Side-chain swaps in a nanobody against a phage integrase domain

The target was a phage integrase N-terminal SAM-like domain-containing protein from Bacillaceae.

Target sequence: MKDTCYYREAWKRYQQDKKIEGYSSLTLKTYCFQYNLLLRFFGDIDMNEFNTDRLKEYLIRSGDHLKPSSLGHRIRCVKSLFRWSHEEGYTLKNPAAKLKEPKLGKRIPKFLSELEIEH

Starting nanobody, numbered sequentially rather than by an antibody scheme: QVQLVESGGGLVQAGGSLRLSCAASERISSFVAMGWFRQAPGKEREFVAAIRFIVDRTDYADSVKGRFTISRDNNKNTISLQMNSLKPEDTAVYYCAAADNAFLKEYIEAADHWGQGTQVTVSS

Here is the predicted structure of the unmutated complex.
Amino acid sequence: MKDTCYYREAWKRYQQDKKIEGYSSLTLKTYCFQYNLLLRFFGDIDMNEFNTDRLKEYLIRSGDHLKPSSLGHRIRCVKSLFRWSHEEGYTLKNPAAKLKEPKLGKRIPKFLSELEIEH
Amino acid sequence: QVQLVESGGGLVQAGGSLRLSCAASERISSFVAMGWFRQAPGKEREFVAAIRFIVDRTDYADSVKGRFTISRDNNKNTISLQMNSLKPEDTAVYYCAAADNAFLKEYIEAADHWGQGTQVTVSS
Repeated sequence: MKDTCYYREAWKRYQQDKKIEGYSSLTLKTYCFQYNLLLRFFGDIDMNEFNTDRLKEYLIRSGDHLKPSSLGHRIRCVKSLFRWSHEEGYTLKNPAAKLKEPKLGKRIPKFLSELEIEH
Repeated sequence: QVQLVESGGGLVQAGGSLRLSCAASERISSFVAMGWFRQAPGKEREFVAAIRFIVDRTDYADSVKGRFTISRDNNKNTISLQMNSLKPEDTAVYYCAAADNAFLKEYIEAADHWGQGTQVTVSS
């Protein structure tokens, strides 16, 4: 049985693993913003208390004003965290597995989105 | 511009009950959390109870657990605090708070908006 893991601790472990995998400091900074925002909405809860409906509500409320590319980035960060959490055994399910990114146009430059802190 | 208005305070005998309400000028679901704090004369304002809307969770100070129940009514755009088995040490001004974050239990500074307060007095 896996130990109980709260969101802050899961984020610390996730961030350490991604640093070892070679994620750039800039990428980790943009990920850090996304995970702090999720913390702001949920608080430091048990990872198993996240479910798909709660994540959808969060994405609607936090992303109401975002361009599709920025909302897509937020969704990818959420999916990456919860996929990792499920693969590591901290959660019984992956509550983000069925989340879908918005359809994107061809003119969204990747590097500008990552540099602009959620443009 | 957010306005929070408390009501329902008053004088009650020890062992009695009282129900506080807090009406918001915006839909309460637009906040991340709302809650109640209290301040007795000569003491610091302290956390009493909170509800976090996305996770639908309630939190209570240890001193009120089992006696107080926080609830919401989306139709009336209010939160309420049902206070049972009241004690003289529950005497305080009770304040409604709302926040765009989930940290009311952890930090009084997390409150973004405050009401004016309503007096609760519990006599022996």

All structures and binding outcomes described here were computed, not measured.

The first variant made two swaps in the nanobody, Ser29→Leu in CDR1 and Arg57→Lys in CDR2, and it scored above the starting sequence. Lys57 kept the salt bridge that arginine had made with target Glu49 and added packing against target Ile45. Leu29 only grazed target Arg61, where serine had made a backbone hydrogen bond. The added packing may explain the gain, though neither swap was tested alone. Both were carried forward, and this variant became the parent sequence.

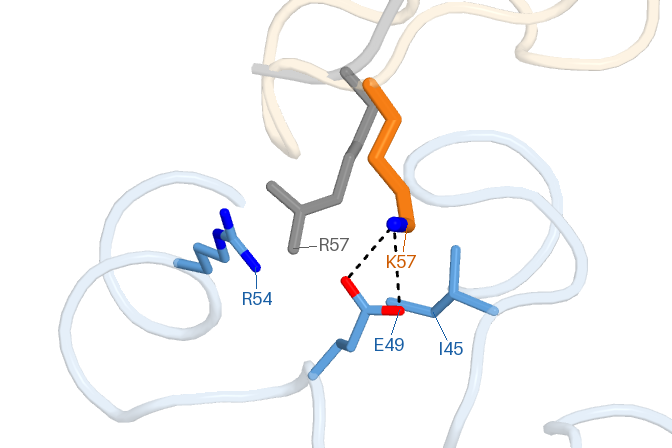
Arg57→Lys is shown near target Ile45, Glu49 and Arg54, with the old side chain in gray, the new one in orange and target residues in blue. Only one of the repeated predictions is pictured each time, with dashes for its possible hydrogen bonds; the text goes by what most predictions agree on, which may be fewer bonds.

Next came Glu106→Trp in CDR3, and predicted binding was greatly reduced. The glutamate had no steady partner on the target, yet with tryptophan the nanobody could not be placed reliably. No lost contact accounted for this, although the added bulk or the missing negative charge may have mattered.

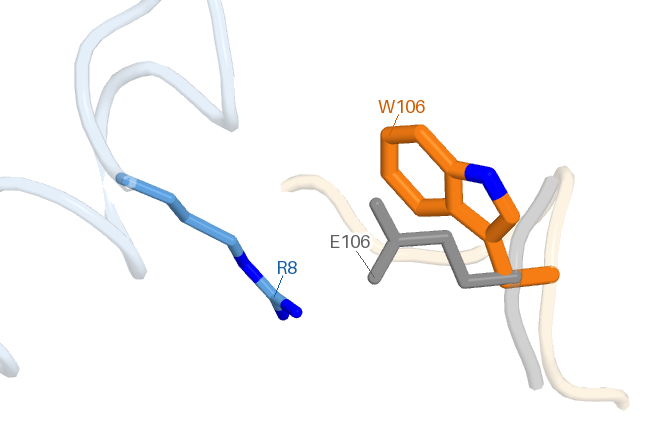
Glu106→Trp is shown with target Arg8.

Combining Ser30→Trp with Glu106→Trp gave a variant that scored far below the parent sequence. Binder Ser30 had only brushed target Arg61, and the new complex was too uncertain to assign contacts to either tryptophan. Since Glu106→Trp had caused a large drop by itself, this said little about position 30.

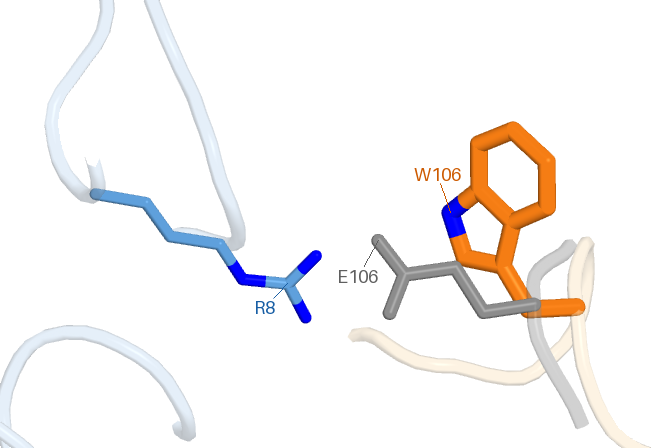
The Glu106→Trp swap of this pair is shown with target Arg8.

With Ile54→Tyr in CDR2 and Asp100→Glu in CDR3, predicted binding was sharply reduced. Binder Ile54 had rested against target Phe41, Phe42, Arg54 and Glu57, while Asp100 had made a backbone hydrogen bond to target Arg40. No dependable bound arrangement emerged for the variant. A tyrosine ring may have been too large for that closely surrounded site, but the longer acid at position 100 could also have contributed.

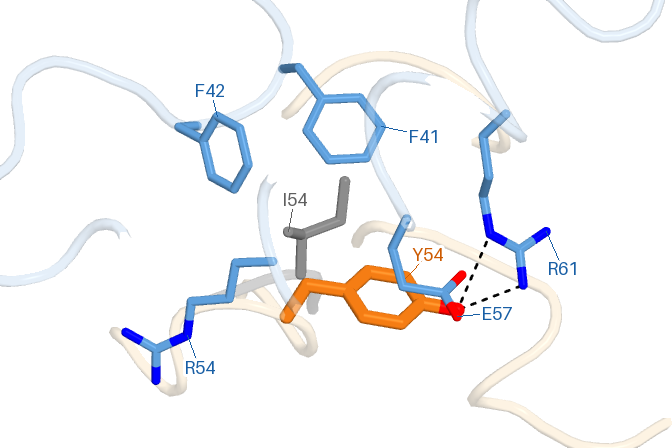
Ile54→Tyr is shown among target Phe41, Phe42, Arg54, Glu57 and Arg61.

The single swap Ile54→Val improved predicted binding. Valine, also hydrophobic and branched but one carbon smaller, lay against the same target residues and added a backbone hydrogen bond to target Arg54. Elsewhere, binder Ala102 gained packing with target Phe42, while binder Asp100 lost its backbone hydrogen bond to target Arg40. The smaller side chain plausibly let the loops settle more comfortably around the target's phenylalanines. Val54 joined the parent sequence.

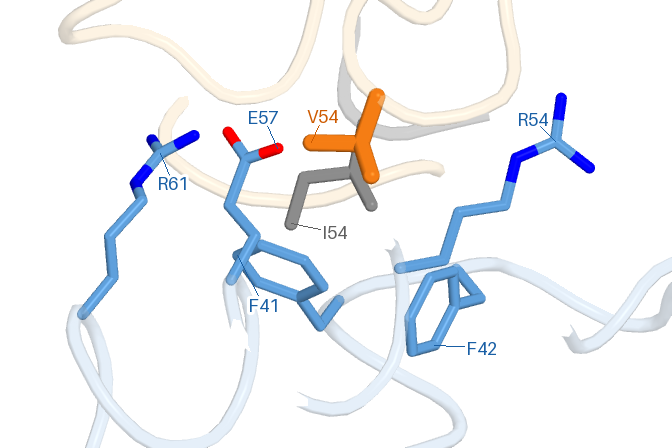
Ile54→Val is shown among target Phe41, Phe42, Arg54, Glu57 and Arg61.

A variant with Asp100→Thr and Asn101→Lys in CDR3 scored below the parent sequence. Position 100 exchanged a glancing contact with target Arg40 for one with Arg61. Lys101 formed a salt bridge with target Asp64 in place of asparagine's packing on Arg40. The surrounding interface shifted too: binder Ala102 now packed against target Arg40 but gave up their backbone-to-backbone hydrogen bond to binder Phe103, which also reached target Gly43. In CDR2, Val54 lost its packing on target Phe42, and Val55 its backbone hydrogen bond to target Arg54. The new salt bridge apparently did not make up for this rearrangement.

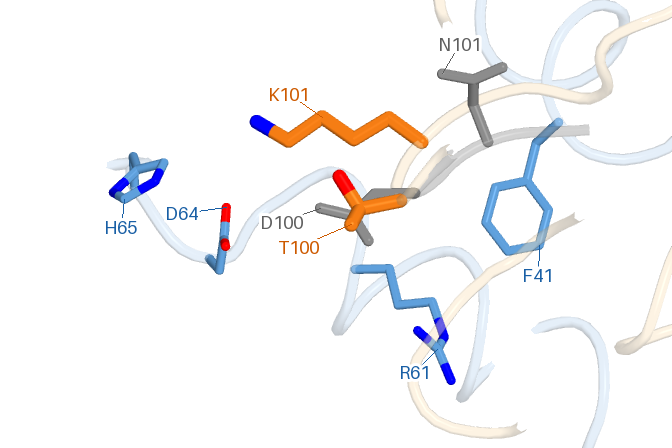
Asn101→Lys and Asp100→Thr are shown with target Phe41, Arg61, Asp64 and His65, with the old binder laid onto the new pose.

Pairing Arg52→Glu with Val54→Ile in CDR2 greatly reduced predicted binding. Binder Arg52 had hydrogen-bonded to the backbone of target Phe42, beside the patch covered by Val54, and the variant had no trustworthy placement. Isoleucine had been compatible with a defined complex earlier, so the charge reversal was the likelier main cause. Glutamate cannot donate a hydrogen bond to a backbone carbonyl as arginine can.

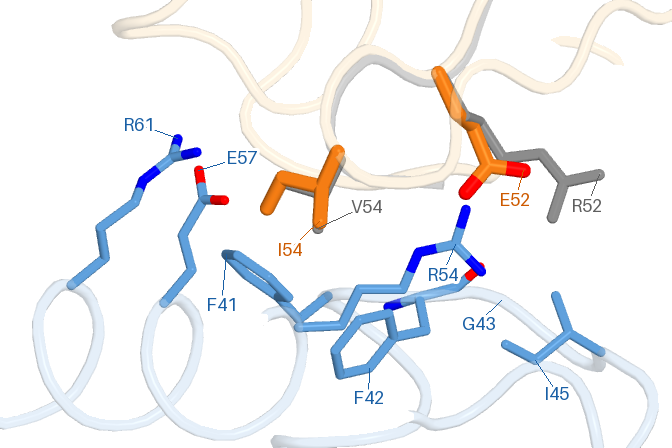
Val54→Ile and Arg52→Glu are laid onto the earlier design's pose, near target residues including Phe41, Phe42, Gly43 and Ile45.

The swaps Phe31→Leu and Val54→Asn together scored far below the parent sequence. Binder Phe31 had made a backbone hydrogen bond to target Arg61, and neither new residue could be located confidently against the target. Asparagine is close to valine in size, but its polar amide probably suited the target's Phe41 and Phe42 poorly. Losing the aromatic ring in CDR1 may have mattered as well.

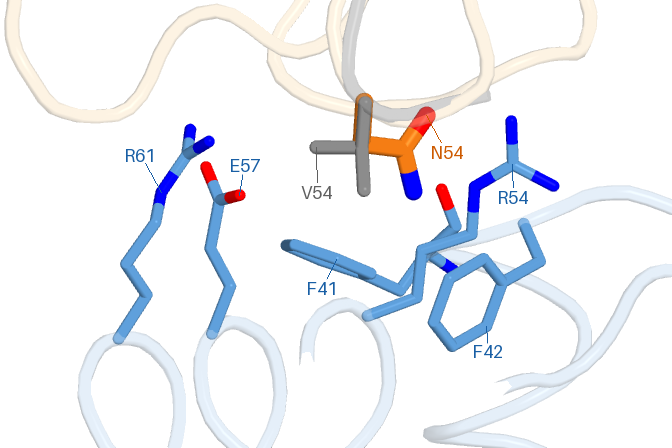
Val54→Asn is laid onto the earlier design's pose, among target Phe41, Phe42, Arg54, Glu57 and Arg61.

When Val55→Tyr and Lys57→His were made in CDR2, predicted binding was heavily reduced. Val55 had packed against target Phe42 and Arg54, with a backbone hydrogen bond to the latter, and Lys57 had lain along target Ile45 while pairing with Glu49. How the variant would sit remained unresolved. Histidine, shorter and mostly uncharged, would be unlikely to keep the salt bridge, and tyrosine may have crowded valine's site.

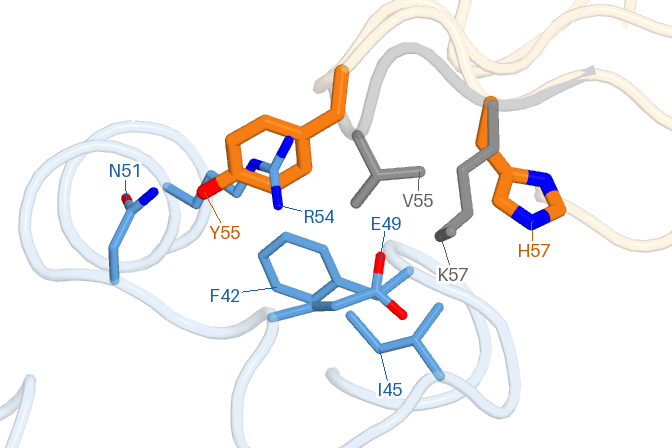
Val55→Tyr and Lys57→His are laid onto the earlier design's pose, with target Phe42, Ile45, Glu49, Asn51 and Arg54.

Another variant carried Leu29→Asp in CDR1 and Glu109→Asp in CDR3, and it scored below the parent sequence. In the parent's model, Leu29 now made a backbone hydrogen bond to target Arg61, which aspartate preserved. Neither acid at binder position 109 had a lasting target contact. The contacts therefore did not explain the drop.

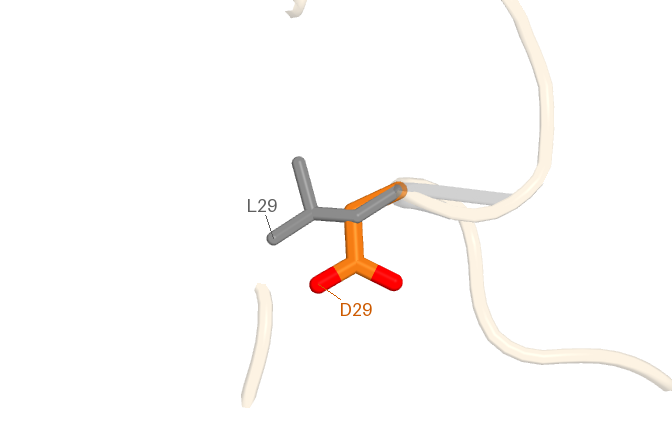
Leu29→Asp is shown with no target residue close enough to be drawn.

With Asp100→Gln and Phe103→Leu in CDR3, predicted binding was greatly improved. Phenylalanine had leaned on target Leu39 and Arg40, whereas leucine kept only Leu39. Gln100 lightly touched target Arg40, as aspartate had, and also Arg61. Beyond the swaps, binder Glu106 gained a salt bridge with target Arg8 and binder Val55 gained packing with target Ile45, while target Arg54 lost its packing with Val54 and its hydrogen bond to Val55's backbone. A small resettling of the loops that brought Glu106 into play may explain the gain, but neither swap could be credited separately. Both entered the parent sequence.

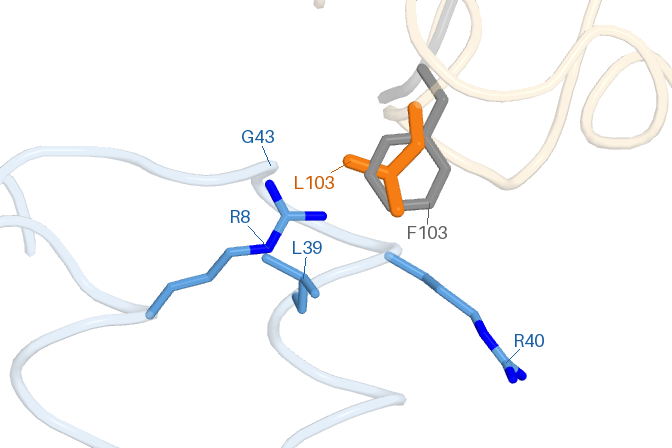
Phe103→Leu is shown with target Arg8, Leu39, Arg40 and Gly43.

Ser30→Asn in CDR1 left predicted binding essentially unchanged. Both residues hydrogen-bonded to target Arg61 through the backbone, which presumably explains why one small polar side chain could stand in for another. The parent sequence kept serine.

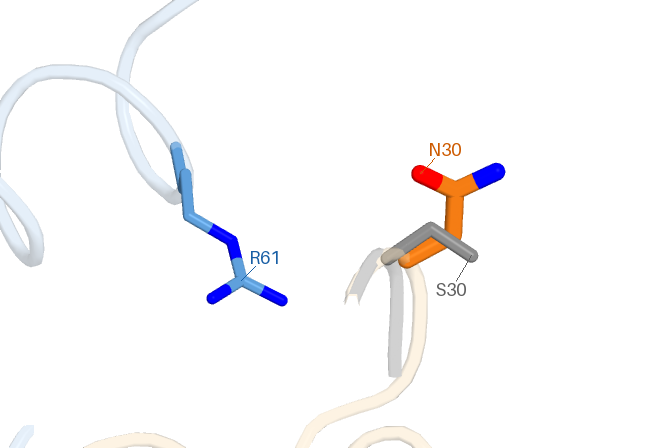
Ser30→Asn is shown beside target Arg61.

Tried alone, Val55→Tyr scored far below the parent sequence. Valine had nestled among target Phe42, Ile45 and Arg54, and tyrosine yielded no convincing complex. This swap was thus enough for a large loss with binder Lys57 intact, suggesting that the site lacked room for an aromatic ring.

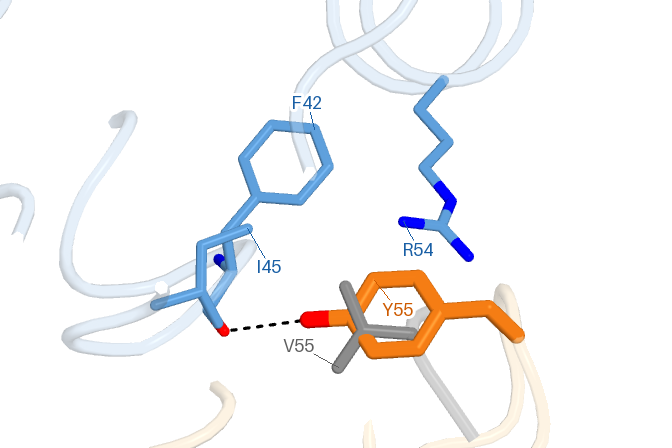
Val55→Tyr is shown among target Phe42, Ile45 and Arg54.

Leu29→Asp together with Gln100→Asp reduced predicted binding. Binder position 29 skimmed target Arg61 before and after, while Asp100 lost glutamine's faint contacts with target Arg40 and Arg61. Such small changes offered little explanation. Both variants containing Asp29 had scored lower, but each also carried a second swap.

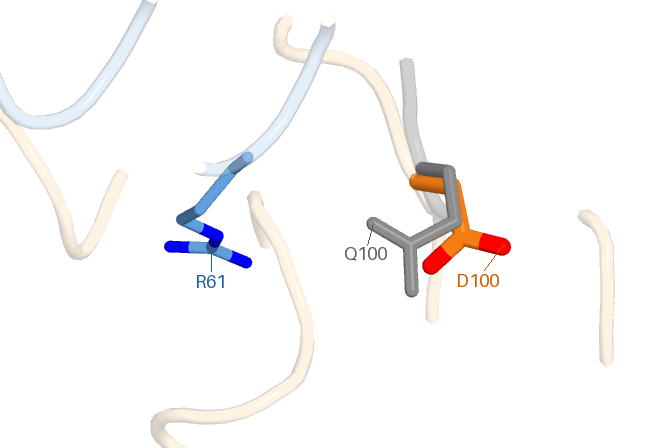
Gln100→Asp is shown with target Arg61.

For Ser30→Pro with Glu106→Met, predicted binding was greatly reduced. Pro30 retained the backbone hydrogen bond to target Arg61, and binder Val55 regained one to target Arg54. Uncharged Met106, however, only grazed target Arg8, where glutamate had formed a salt bridge. Losing that charge pair was a plausible cause, consistent with the earlier Glu106→Trp results, though proline might also have strained CDR1.

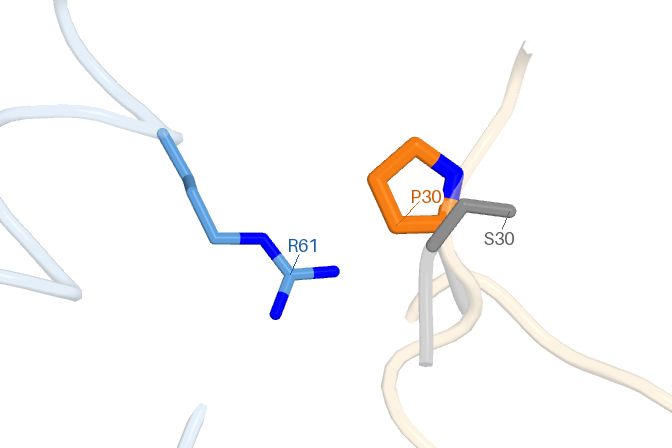
Ser30→Pro is shown beside target Arg61.

The best design overall was the parent sequence carrying Ser29→Leu, Ile54→Val, Arg57→Lys, Asp100→Gln and Phe103→Leu. It scored far above the starting nanobody, and its interface was predicted with confidence.

Final sequence: QVQLVESGGGLVQAGGSLRLSCAASERILSFVAMGWFRQAPGKEREFVAAIRFVVDKTDYADSVKGRFTISRDNNKNTISLQMNSLKPEDTAVYYCAAAQNALLKEYIEAADHWGQGTQVTVSS

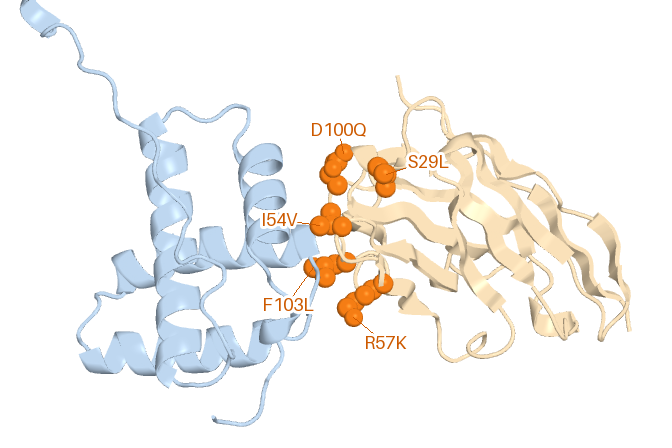
The whole final complex is shown with the target in pale blue, the binder in pale orange and the side chains that differ from the start as orange spheres.

Against this target, the predictions favored compact hydrophobic side chains at binder positions 54 and 55, with valines covering target Phe41, Phe42 and Ile45. Binder Val32 and Ala102 added packing on the phenylalanines, and Leu103, favored in combination with Gln100, met target Leu39. Around this patch, the preferred design used charged side chains: Arg52 to hydrogen-bond to the backbone of target Phe42, Lys57 to pair with target Glu49, and Glu106 to pair with target Arg8. Binder Asn101 and the backbone of Ala102 held target Arg40. The backbone at binder positions 30 and 31 held target Arg61, with serine or asparagine about equally acceptable at 30.

The predictions argued most directly against tyrosine at binder position 55 and tryptophan at 106. Less certainly, because the swaps came in pairs, they disfavored an acid at 29 or 52, a bulky or polar residue at 54, lysine at 101, and an uncharged residue such as methionine at 106.